# A nanobody against a DUF4440 domain protein: residue-by-residue problems

Target, DUF4440 domain-containing protein from Hyphomicrobiales: MRYFLASFCFIALVIGAGEPAGAQTAQASIEANNADFVDKFAAKDAKGLAQHYTEDAVAFPPNENRVAGRESVQKMWQSWIDAGLTDLTLKAAQVEESGNLAYEEGTYSIKIPGKDGKTSEEIGKYIVVWKKGDDGEWRLHRDIWNTNPAK

Starting nanobody, the first parent, numbered sequentially: QVQLVESVGGLVQPGDSLRLSCAASGPDLSFYNMAWFRQVPGKEREFVSHISSGGRTNYADSVEGRFTISRDSAKRTVYLQMNTLAPEDTAAYYCAAGPPGFTFNDDDDFGASWGQGTLVTVSS

Structure prediction before any mutation:
Amino acid sequence: MRYFLASFCFIALVIGAGEPAGAQTAQASIEANNADFVDKFAAKDAKGLAQHYTEDAVAFPPNENRVAGRESVQKMWQSWIDAGLTDLTLKAAQVEESGNLAYEEGTYSIKIPGKDGKTSEEIGKYIVVWKKGDDGEWRLHRDIWNTNPAK
Amino acid sequence: QVQLVESVGGLVQPGDSLRLSCAASGPDLSFYNMAWFRQVPGKEREFVSHISSGGRTNYADSVEGRFTISRDSAKRTVYLQMNTLAPEDTAAYYCAAGPPGFTFNDDDDFGASWGQGTLVTVSS
Repeated sequence: MRYFLASFCFIALVIGAGEPAGAQTAQASIEANNADFVDKFAAKDAKGLAQHYTEDAVAFPPNENRVAGRESVQKMWQSWIDAGLTDLTLKAAQVEESGNLAYEEGTYSIKIPGKDGKTSEEIGKYIVVWKKGDDGEWRLHRDIWNTNPAK
Repeated sequence: QVQLVESVGGLVQPGDSLRLSCAASGPDLSFYNMAWFRQVPGKEREFVSHISSGGRTNYADSVEGRFTISRDSAKRTVYLQMNTLAPEDTAAYYCAAGPPGFTFNDDDDFGASWGQGTLVTVSS
């Protein structure tokens, strides 16, 4: 799905005043990518999720070995989809850009199914290093997260 | 959801060995953590052994040195080699699987899939 947000007279609200009307900041690109990422997860589309990563991306899930490469990242996400995890949310807290790299600090939540129709909610925080490719697209390059304490 | 089927257990004598297998159907398990648990009737299910997706293993103290967990990703199978069996090892043995980041230590089996169990009896 393509999001054409008419900047209805509000593009200038961005504190980065003076940015060209056709230019998209790393923050705007990352937020759009995160929205699509959540949509792909809801659609159970592990291949679509993996396309948000660079070809040589590495994920660092908690208490697991690093997961290197887009194909392995796809299998990782497929495993959570197959286990029935649902309701992924992503909330970017801060984005800082420097050249073709940016980092995003954020929080996430996801629901984990249990027996007898019960669900548990996992809440955590992440840092993602984003990389702008030669095609001009921002993708997840290094992806690390861990959980908040359970209650 | 992953479906797990344990091999047939058996009746053995003290000191014998037995190998259990657990075949998984459905999704690719290369990123799953796999575990064996056992349960004596009337008692809580207890941890036996775990193997992470990366191959790291852990064992309950009562079985360490005697039992070995292993996995064969090509055959979608996890194994439990049980050596030097004793009457105390008599139980129903259950295979379990969880995706990355999962642990097998909660009351409501969040994220876990379980086999139907297989009985191992070590005569006294």

All structures and binding outcomes below are computed predictions; none has been measured.

## CDR1 and CDR3 near D82 and E64

Q: In the parent, binder residue P27 (CDR1) rests against the target's D82, and the backbone of G101 (CDR3) hydrogen-bonds to the target's E64. What happens to binding in the P27G + G101S variant?

A: It likely goes down, and by a wide margin, so the parent stays. The model gives no trustworthy placement for either new residue, so their contacts can't be read. With two changes made together, the loss can't be assigned to one of them.

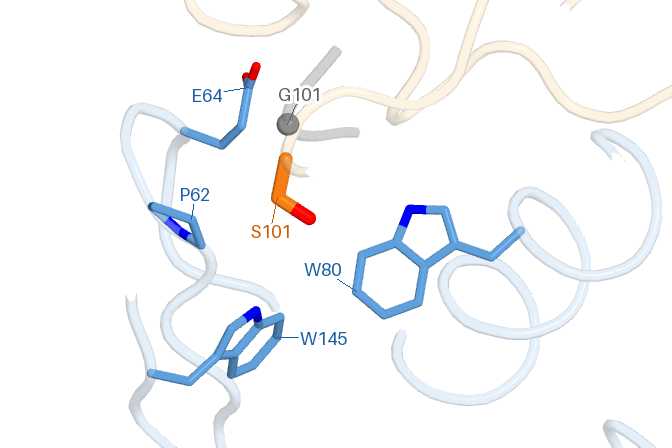
Close-up of G101S, with the old side chain in gray, the new one in orange and target residues P62, E64, W80 and W145 in blue. Each close-up shows one of several predicted models, with close polar atoms joined by dashes; a bond that most other predictions lack is treated as absent in the text.

Q: G101 is now changed alone, in the same parent, where its backbone hydrogen bond reaches the target's E64. When you have a moment, I would like to know how the G101E variant compares with the parent in its affinity for the target.

A: It is predicted to fall far short of the parent, which is kept. The new side chain has no reliable modelled position. A likely reason is that glutamate puts both bulk and a negative charge where glycine had no side chain, close to the negative E64.

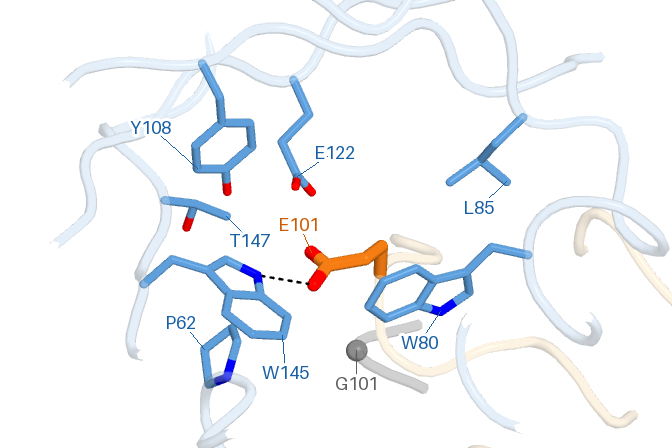
Close-up of G101E, with target residues P62, W80, L85, Y108, E122, W145 and T147.

## Positions 31 and 99, against the target's helices

Q: F31, in CDR1, packs against V67, S72, K75 and M76 of the target. Any binding benefit from F31M?

A: Yes, a predicted benefit, and F31M becomes part of the parent. M31 still packs on V67, K75 and M76, losing only S72. Perhaps methionine's long, slender, flexible chain suits this mostly nonpolar spot better than a rigid ring.

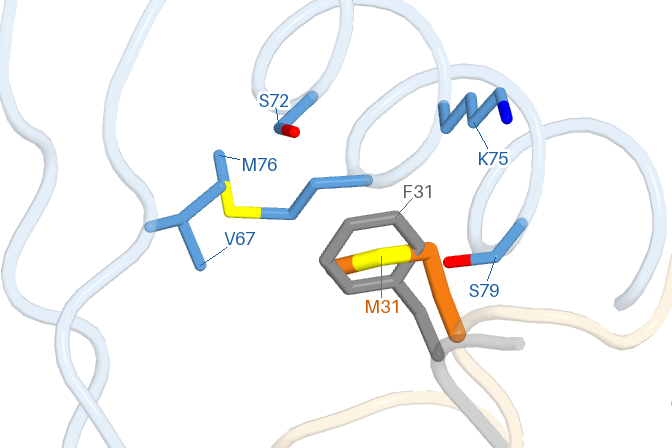
Close-up of F31M, with target residues V67, S72, K75, M76 and S79.

Q: P99, in CDR3, lies against S79, W80 and A83 on a target helix. After P99T, does the binder bind the target more or less avidly?

A: Much less avidly, by prediction, so P99 stays. T99 keeps its packing on W80 and gains a hydrogen bond to it, but loses S79 and A83. The new hydrogen bond apparently doesn't make up for the lost packing.

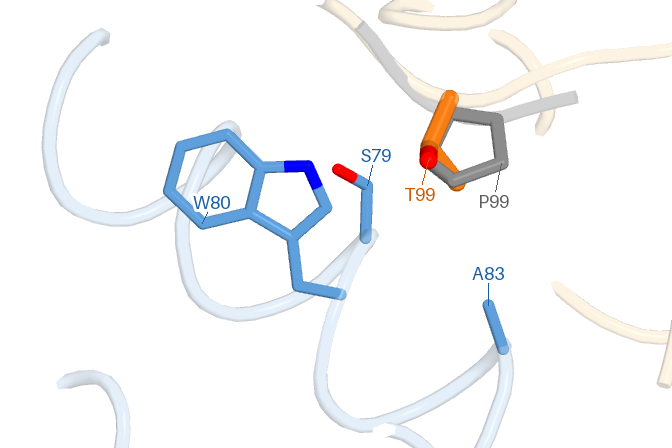
Close-up of P99T, with target residues S79, W80 and A83.

Q: M31, in CDR1, packs on the target's V67, K75 and M76. Indicate whether M31L raises, lowers, or preserves binding to the target.

A: It is predicted to lower it severely, so M31 stays. L31 still meets K75 and M76 but no longer V67, perhaps because leucine is shorter. CDR3 shifts too: D107 and D108 lose their backbone hydrogen bonds to K115, and D108 its packing on K118. D109 gains a salt bridge with K115, while the binder's R45 comes near that same lysine, positive beside positive. The contacts don't show why a change in CDR1 should disturb CDR3.

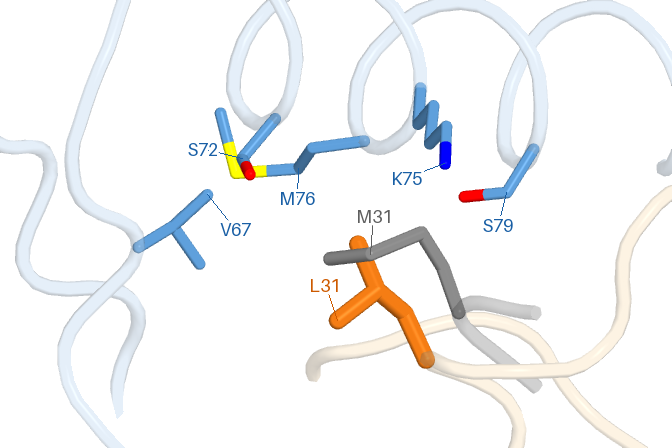
Close-up of M31L, with target residues V67, S72, K75, M76 and S79.

## From CDR1 to the far end of CDR3

Q: P27 (CDR1) packs on the target's D82, while A112, at the end of CDR3, has no lasting contact with the target. What happens to binding in the P27E + A112V variant?

A: It likely goes up, and both changes enter the parent. E27 still packs on D82, V112 still makes no steady contact, and the binder's V2 now packs on D82 as well. The contacts don't explain the gain: a glutamate beside an aspartate is not an obvious improvement, and neither change was tested alone.

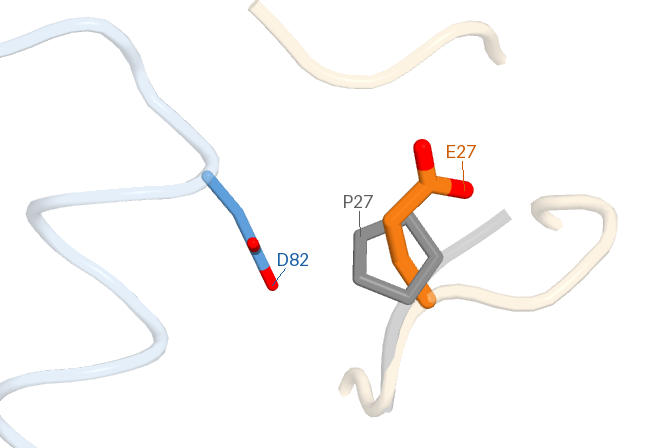
Close-up of P27E, with target residue D82.

Q: Two CDR3 residues change at once. P99 packs on S79, W80 and A83 of the target, and F110 covers I112, P113, G114, K118, T119 and S120. When you have a moment, I would like to know how the P99I + F110W variant compares with the parent in its affinity for the target.

A: It is expected to fall far short, and the parent stands. Neither new side chain can be placed with confidence. Threonine at 99 also fared badly, but this pair doesn't reveal how much of the loss belongs to I99 and how much to W110.

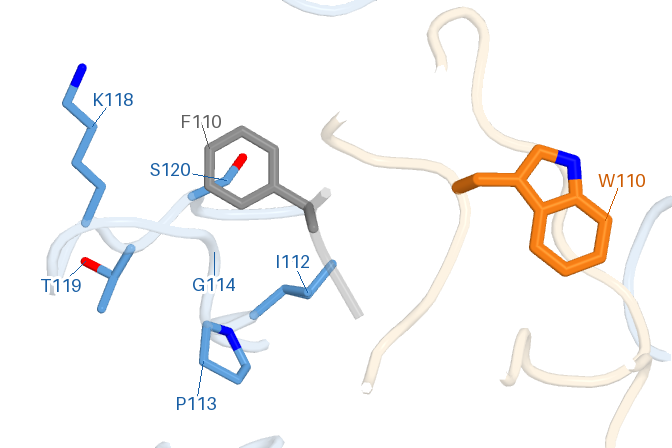
Close-up of F110W, laid onto the earlier design's pose, with target residues I112, P113, G114, K118, T119 and S120.

Q: The side chain of Y32 (CDR1) hydrogen-bonds to the backbone of the target's S79 and packs on that residue. D108 (CDR3) has only a slight contact with G114 and K115 in this parent. Any binding benefit from Y32R + D108S?

A: None. It's a predicted liability, and a large one, so both original residues remain. No dependable pose emerges for R32 or S108. The pair swaps an aromatic ring for a positive charge and removes a negative charge near a lysine; either could hurt, and the result doesn't separate them.

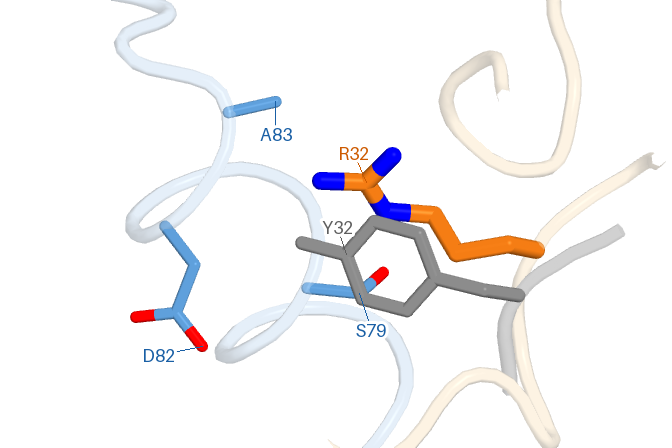
Close-up of Y32R, with target residues S79, D82 and A83.

Q: F110, in CDR3, packs on I112, P113, G114, K118, T119 and S120 of the target. After F110Y, does the binder bind the target more or less avidly?

A: Apparently neither; predicted binding is about the same, and the parent keeps F110. Y110 packs on all six of the same residues. The aromatic ring probably does the work here, with the added hydroxyl finding no new partner.

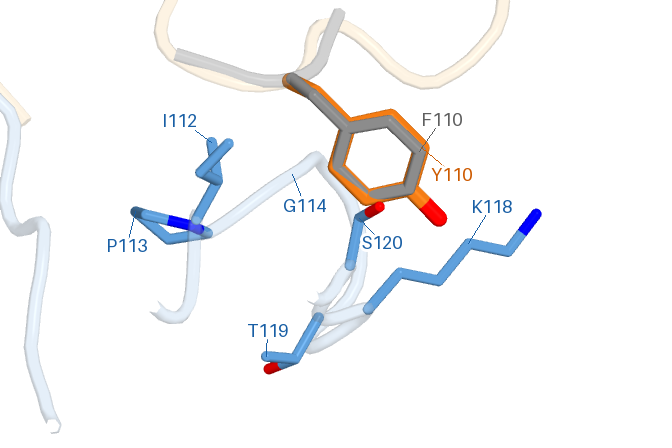
Close-up of F110Y, with target residues I112, P113, G114, K118, T119 and S120.

## Around E64 and S79

Q: N33, in CDR1, hydrogen-bonds to the target's E64. Indicate whether N33Y raises, lowers, or preserves binding to the target.

A: It is predicted to lower it sharply, so N33 stays. Y33 only grazes E64, and the hydrogen bond is gone. Losing that polar contact with a charged residue is the likeliest reason.

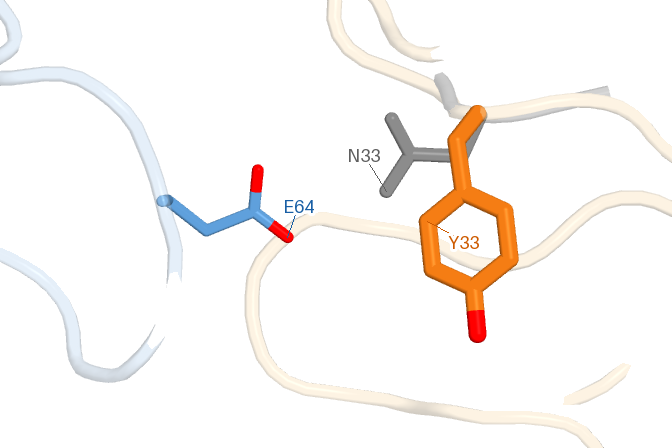
Close-up of N33Y, with target residue E64.

Q: G101, in CDR3, offers its backbone to the target's E64 as a hydrogen-bond partner. What happens to binding in the G101T variant?

A: It likely goes down, again by a lot, and G101 is retained. The backbone hydrogen bond to E64 survives, and T101 even packs on P62. Elsewhere, D109 gains a salt bridge with K115, but V2 loses D82 and E27 sits close to D82 with like charge. Since threonine is neutral and fairly small, the likely problem is having a side chain here at all.

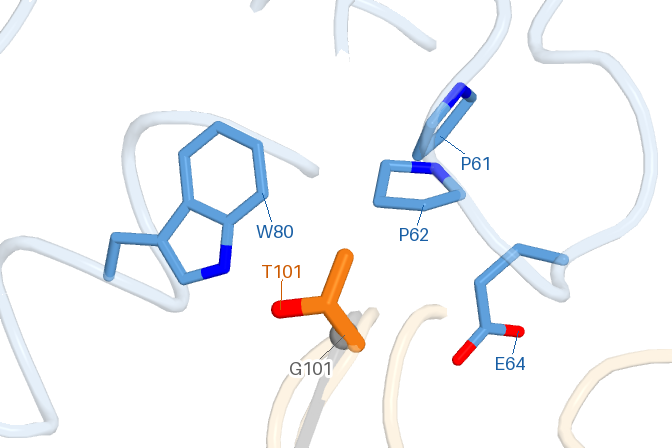
Close-up of G101T, with target residues P61, P62, E64 and W80.

Q: Y32, in CDR1, packs on the target's S79 and hydrogen-bonds to its backbone through the side chain. When you have a moment, I would like to know how the Y32F variant compares with the parent in its affinity for the target.

A: It is predicted to outperform the parent, and F32 is carried forward. The hydrogen bond disappears while the packing on S79 remains. A possible reason is that keeping a polar hydroxyl in this contact cost more than its hydrogen bond returned.

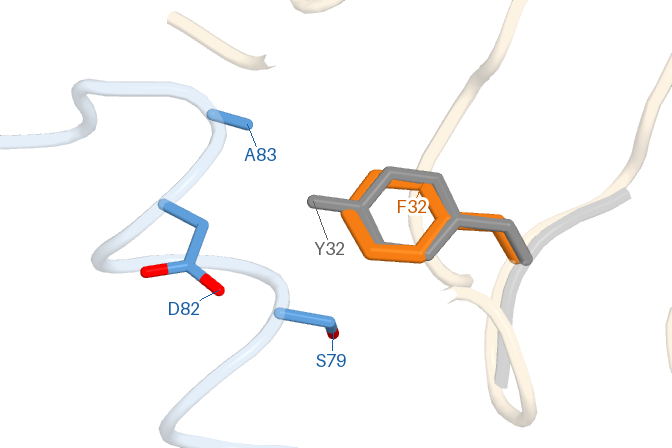
Close-up of Y32F, with target residues S79, D82 and A83.

Q: P100, in CDR3, packs on E64 and W80 of the target, and its backbone hydrogen-bonds to W80. Any binding benefit from P100S?

A: None. It's a marked liability in the predictions, and P100 stays. S100 keeps W80 and gains a backbone hydrogen bond to S79, but no longer packs on E64, though the binder's S53 now hydrogen-bonds there. The extra hydrogen bonds don't seem to repay the loss of proline's rigid, nonpolar ring.

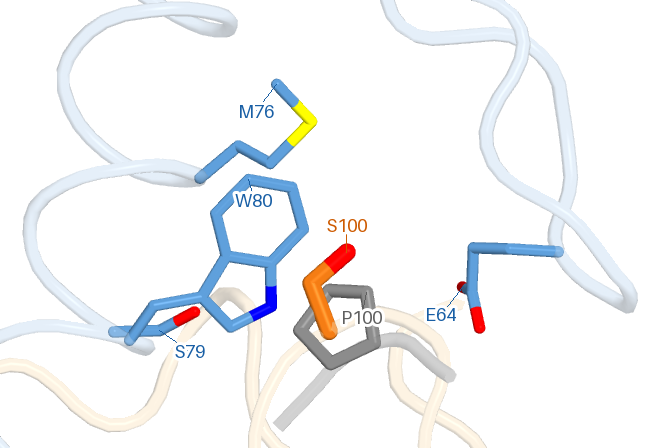
Close-up of P100S, with target residues E64, M76, S79 and W80.

Q: F32, in CDR1, packs on the target's S79. After F32D, does the binder bind the target more or less avidly?

A: Far less avidly, the model suggests, so F32 stays. D32 has no reliable position to describe. Replacing a nonpolar ring with a small, charged side chain probably removes the packing this spot relies on.

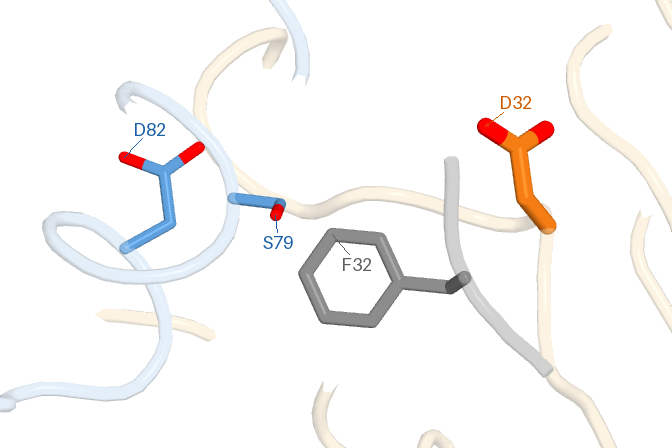
Close-up of F32D, laid onto the earlier design's pose, with target residues S79 and D82.

## CDR3 across L85, I112 and W80

Q: F102, in CDR3, packs on the target's L85 and I112. Indicate whether F102R raises, lowers, or preserves binding to the target.

A: It is predicted to preserve it, roughly, and the parent keeps F102. R102 still packs on I112 and gives up L85, but forms a salt bridge with the target's E122. The new attraction between opposite charges may offset the lost packing.

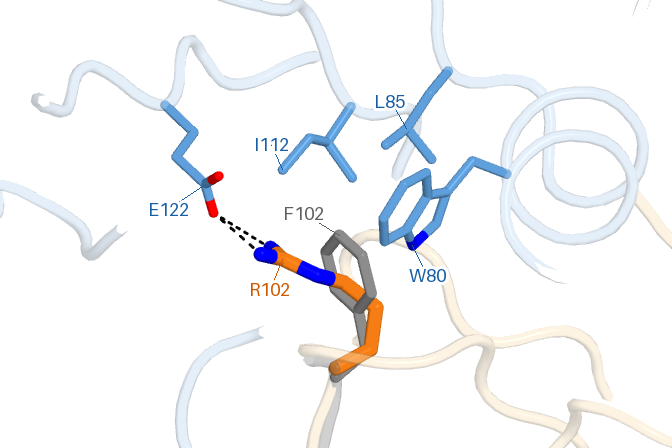
Close-up of F102R, with target residues W80, L85, I112 and E122.

Q: P100, in CDR3, packs on the target's E64 and W80 and hydrogen-bonds to W80 through its backbone. What happens to binding in the P100I variant?

A: It likely goes down heavily, so P100 remains. I100 keeps the backbone hydrogen bond and the packing on E64, but trades W80 for M76. D28 gains a salt bridge with K75, while E27 loses D82, M31 loses V67 and F110 loses P113. Isoleucine is nonpolar too, so what matters is probably proline's compact, rigid shape.

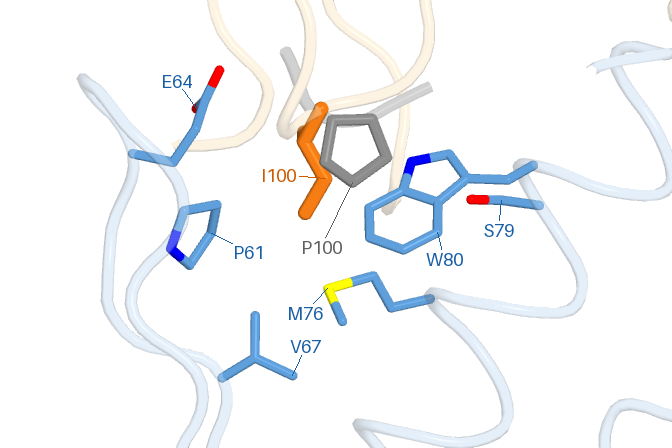
Close-up of P100I, with target residues P61, E64, V67, M76, S79 and W80.

Q: F102, in CDR3, packs on L85 and I112 of the target. When you have a moment, I would like to know how the F102L variant compares with the parent in its affinity for the target.

A: It is predicted to match the parent closely, and F102 is kept. L102 holds on to I112 but not L85. Contact with L85 therefore seems to count for little.

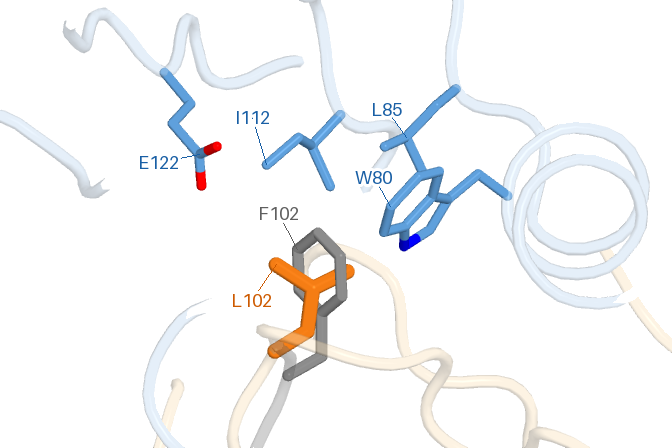
Close-up of F102L, with target residues W80, L85, I112 and E122.

## The best design

The overall best is the Y32F variant, which also carries F31M, P27E and A112V. It is predicted to bind far better than the starting nanobody, through a confidently modelled interface.

Best design: QVQLVESVGGLVQPGDSLRLSCAASGEDLSMFNMAWFRQVPGKEREFVSHISSGGRTNYADSVEGRFTISRDSAKRTVYLQMNTLAPEDTAAYYCAAGPPGFTFNDDDDFGVSWGQGTLVTVSS

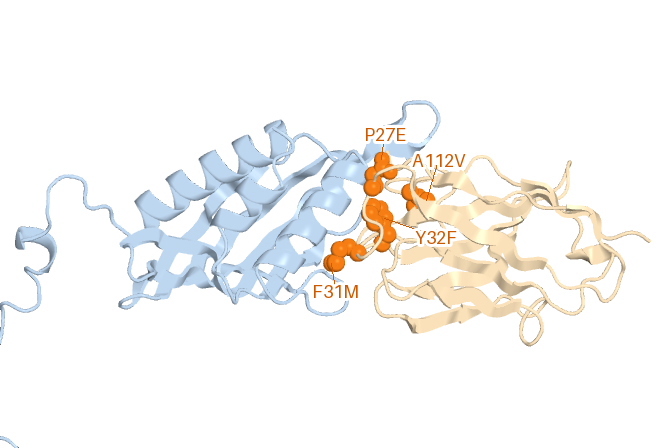
The whole final complex, with the target in pale blue, the binder in pale orange and the side chains that differ from the start as orange spheres.

## What this target wants from a binder

The predictions favor a mostly nonpolar CDR1 surface against the target's helices. Position 31 does best with methionine, ahead of both phenylalanine and leucine. Position 32 favors phenylalanine over tyrosine, and aspartate there is costly; arginine also failed, though only alongside D108S. Position 33 should keep asparagine for its hydrogen bond to E64, since tyrosine loses it.

In CDR3, the predictions favor proline at 99 and 100, against W80 and its neighbors. Threonine at 99 and serine or isoleucine at 100 all cost a great deal, while isoleucine at 99 was tried only with F110W. Position 101 should stay glycine: glutamate and threonine each failed alone, and serine failed in a pair.

Position 110 wants an aromatic ring over the strand residues from I112 to S120. Phenylalanine and tyrosine serve equally well, and tryptophan remains unresolved. Position 102 is tolerant, accepting phenylalanine, leucine or arginine. D107 and D108 meet K115 and K118, so keeping negative charge there is sensible, though D108S was never tested alone.

P27E and A112V helped as a pair, and which one matters is unknown. Above all, avoid adding a side chain at 101, replacing the prolines, or trading the ring at 32 for a charge.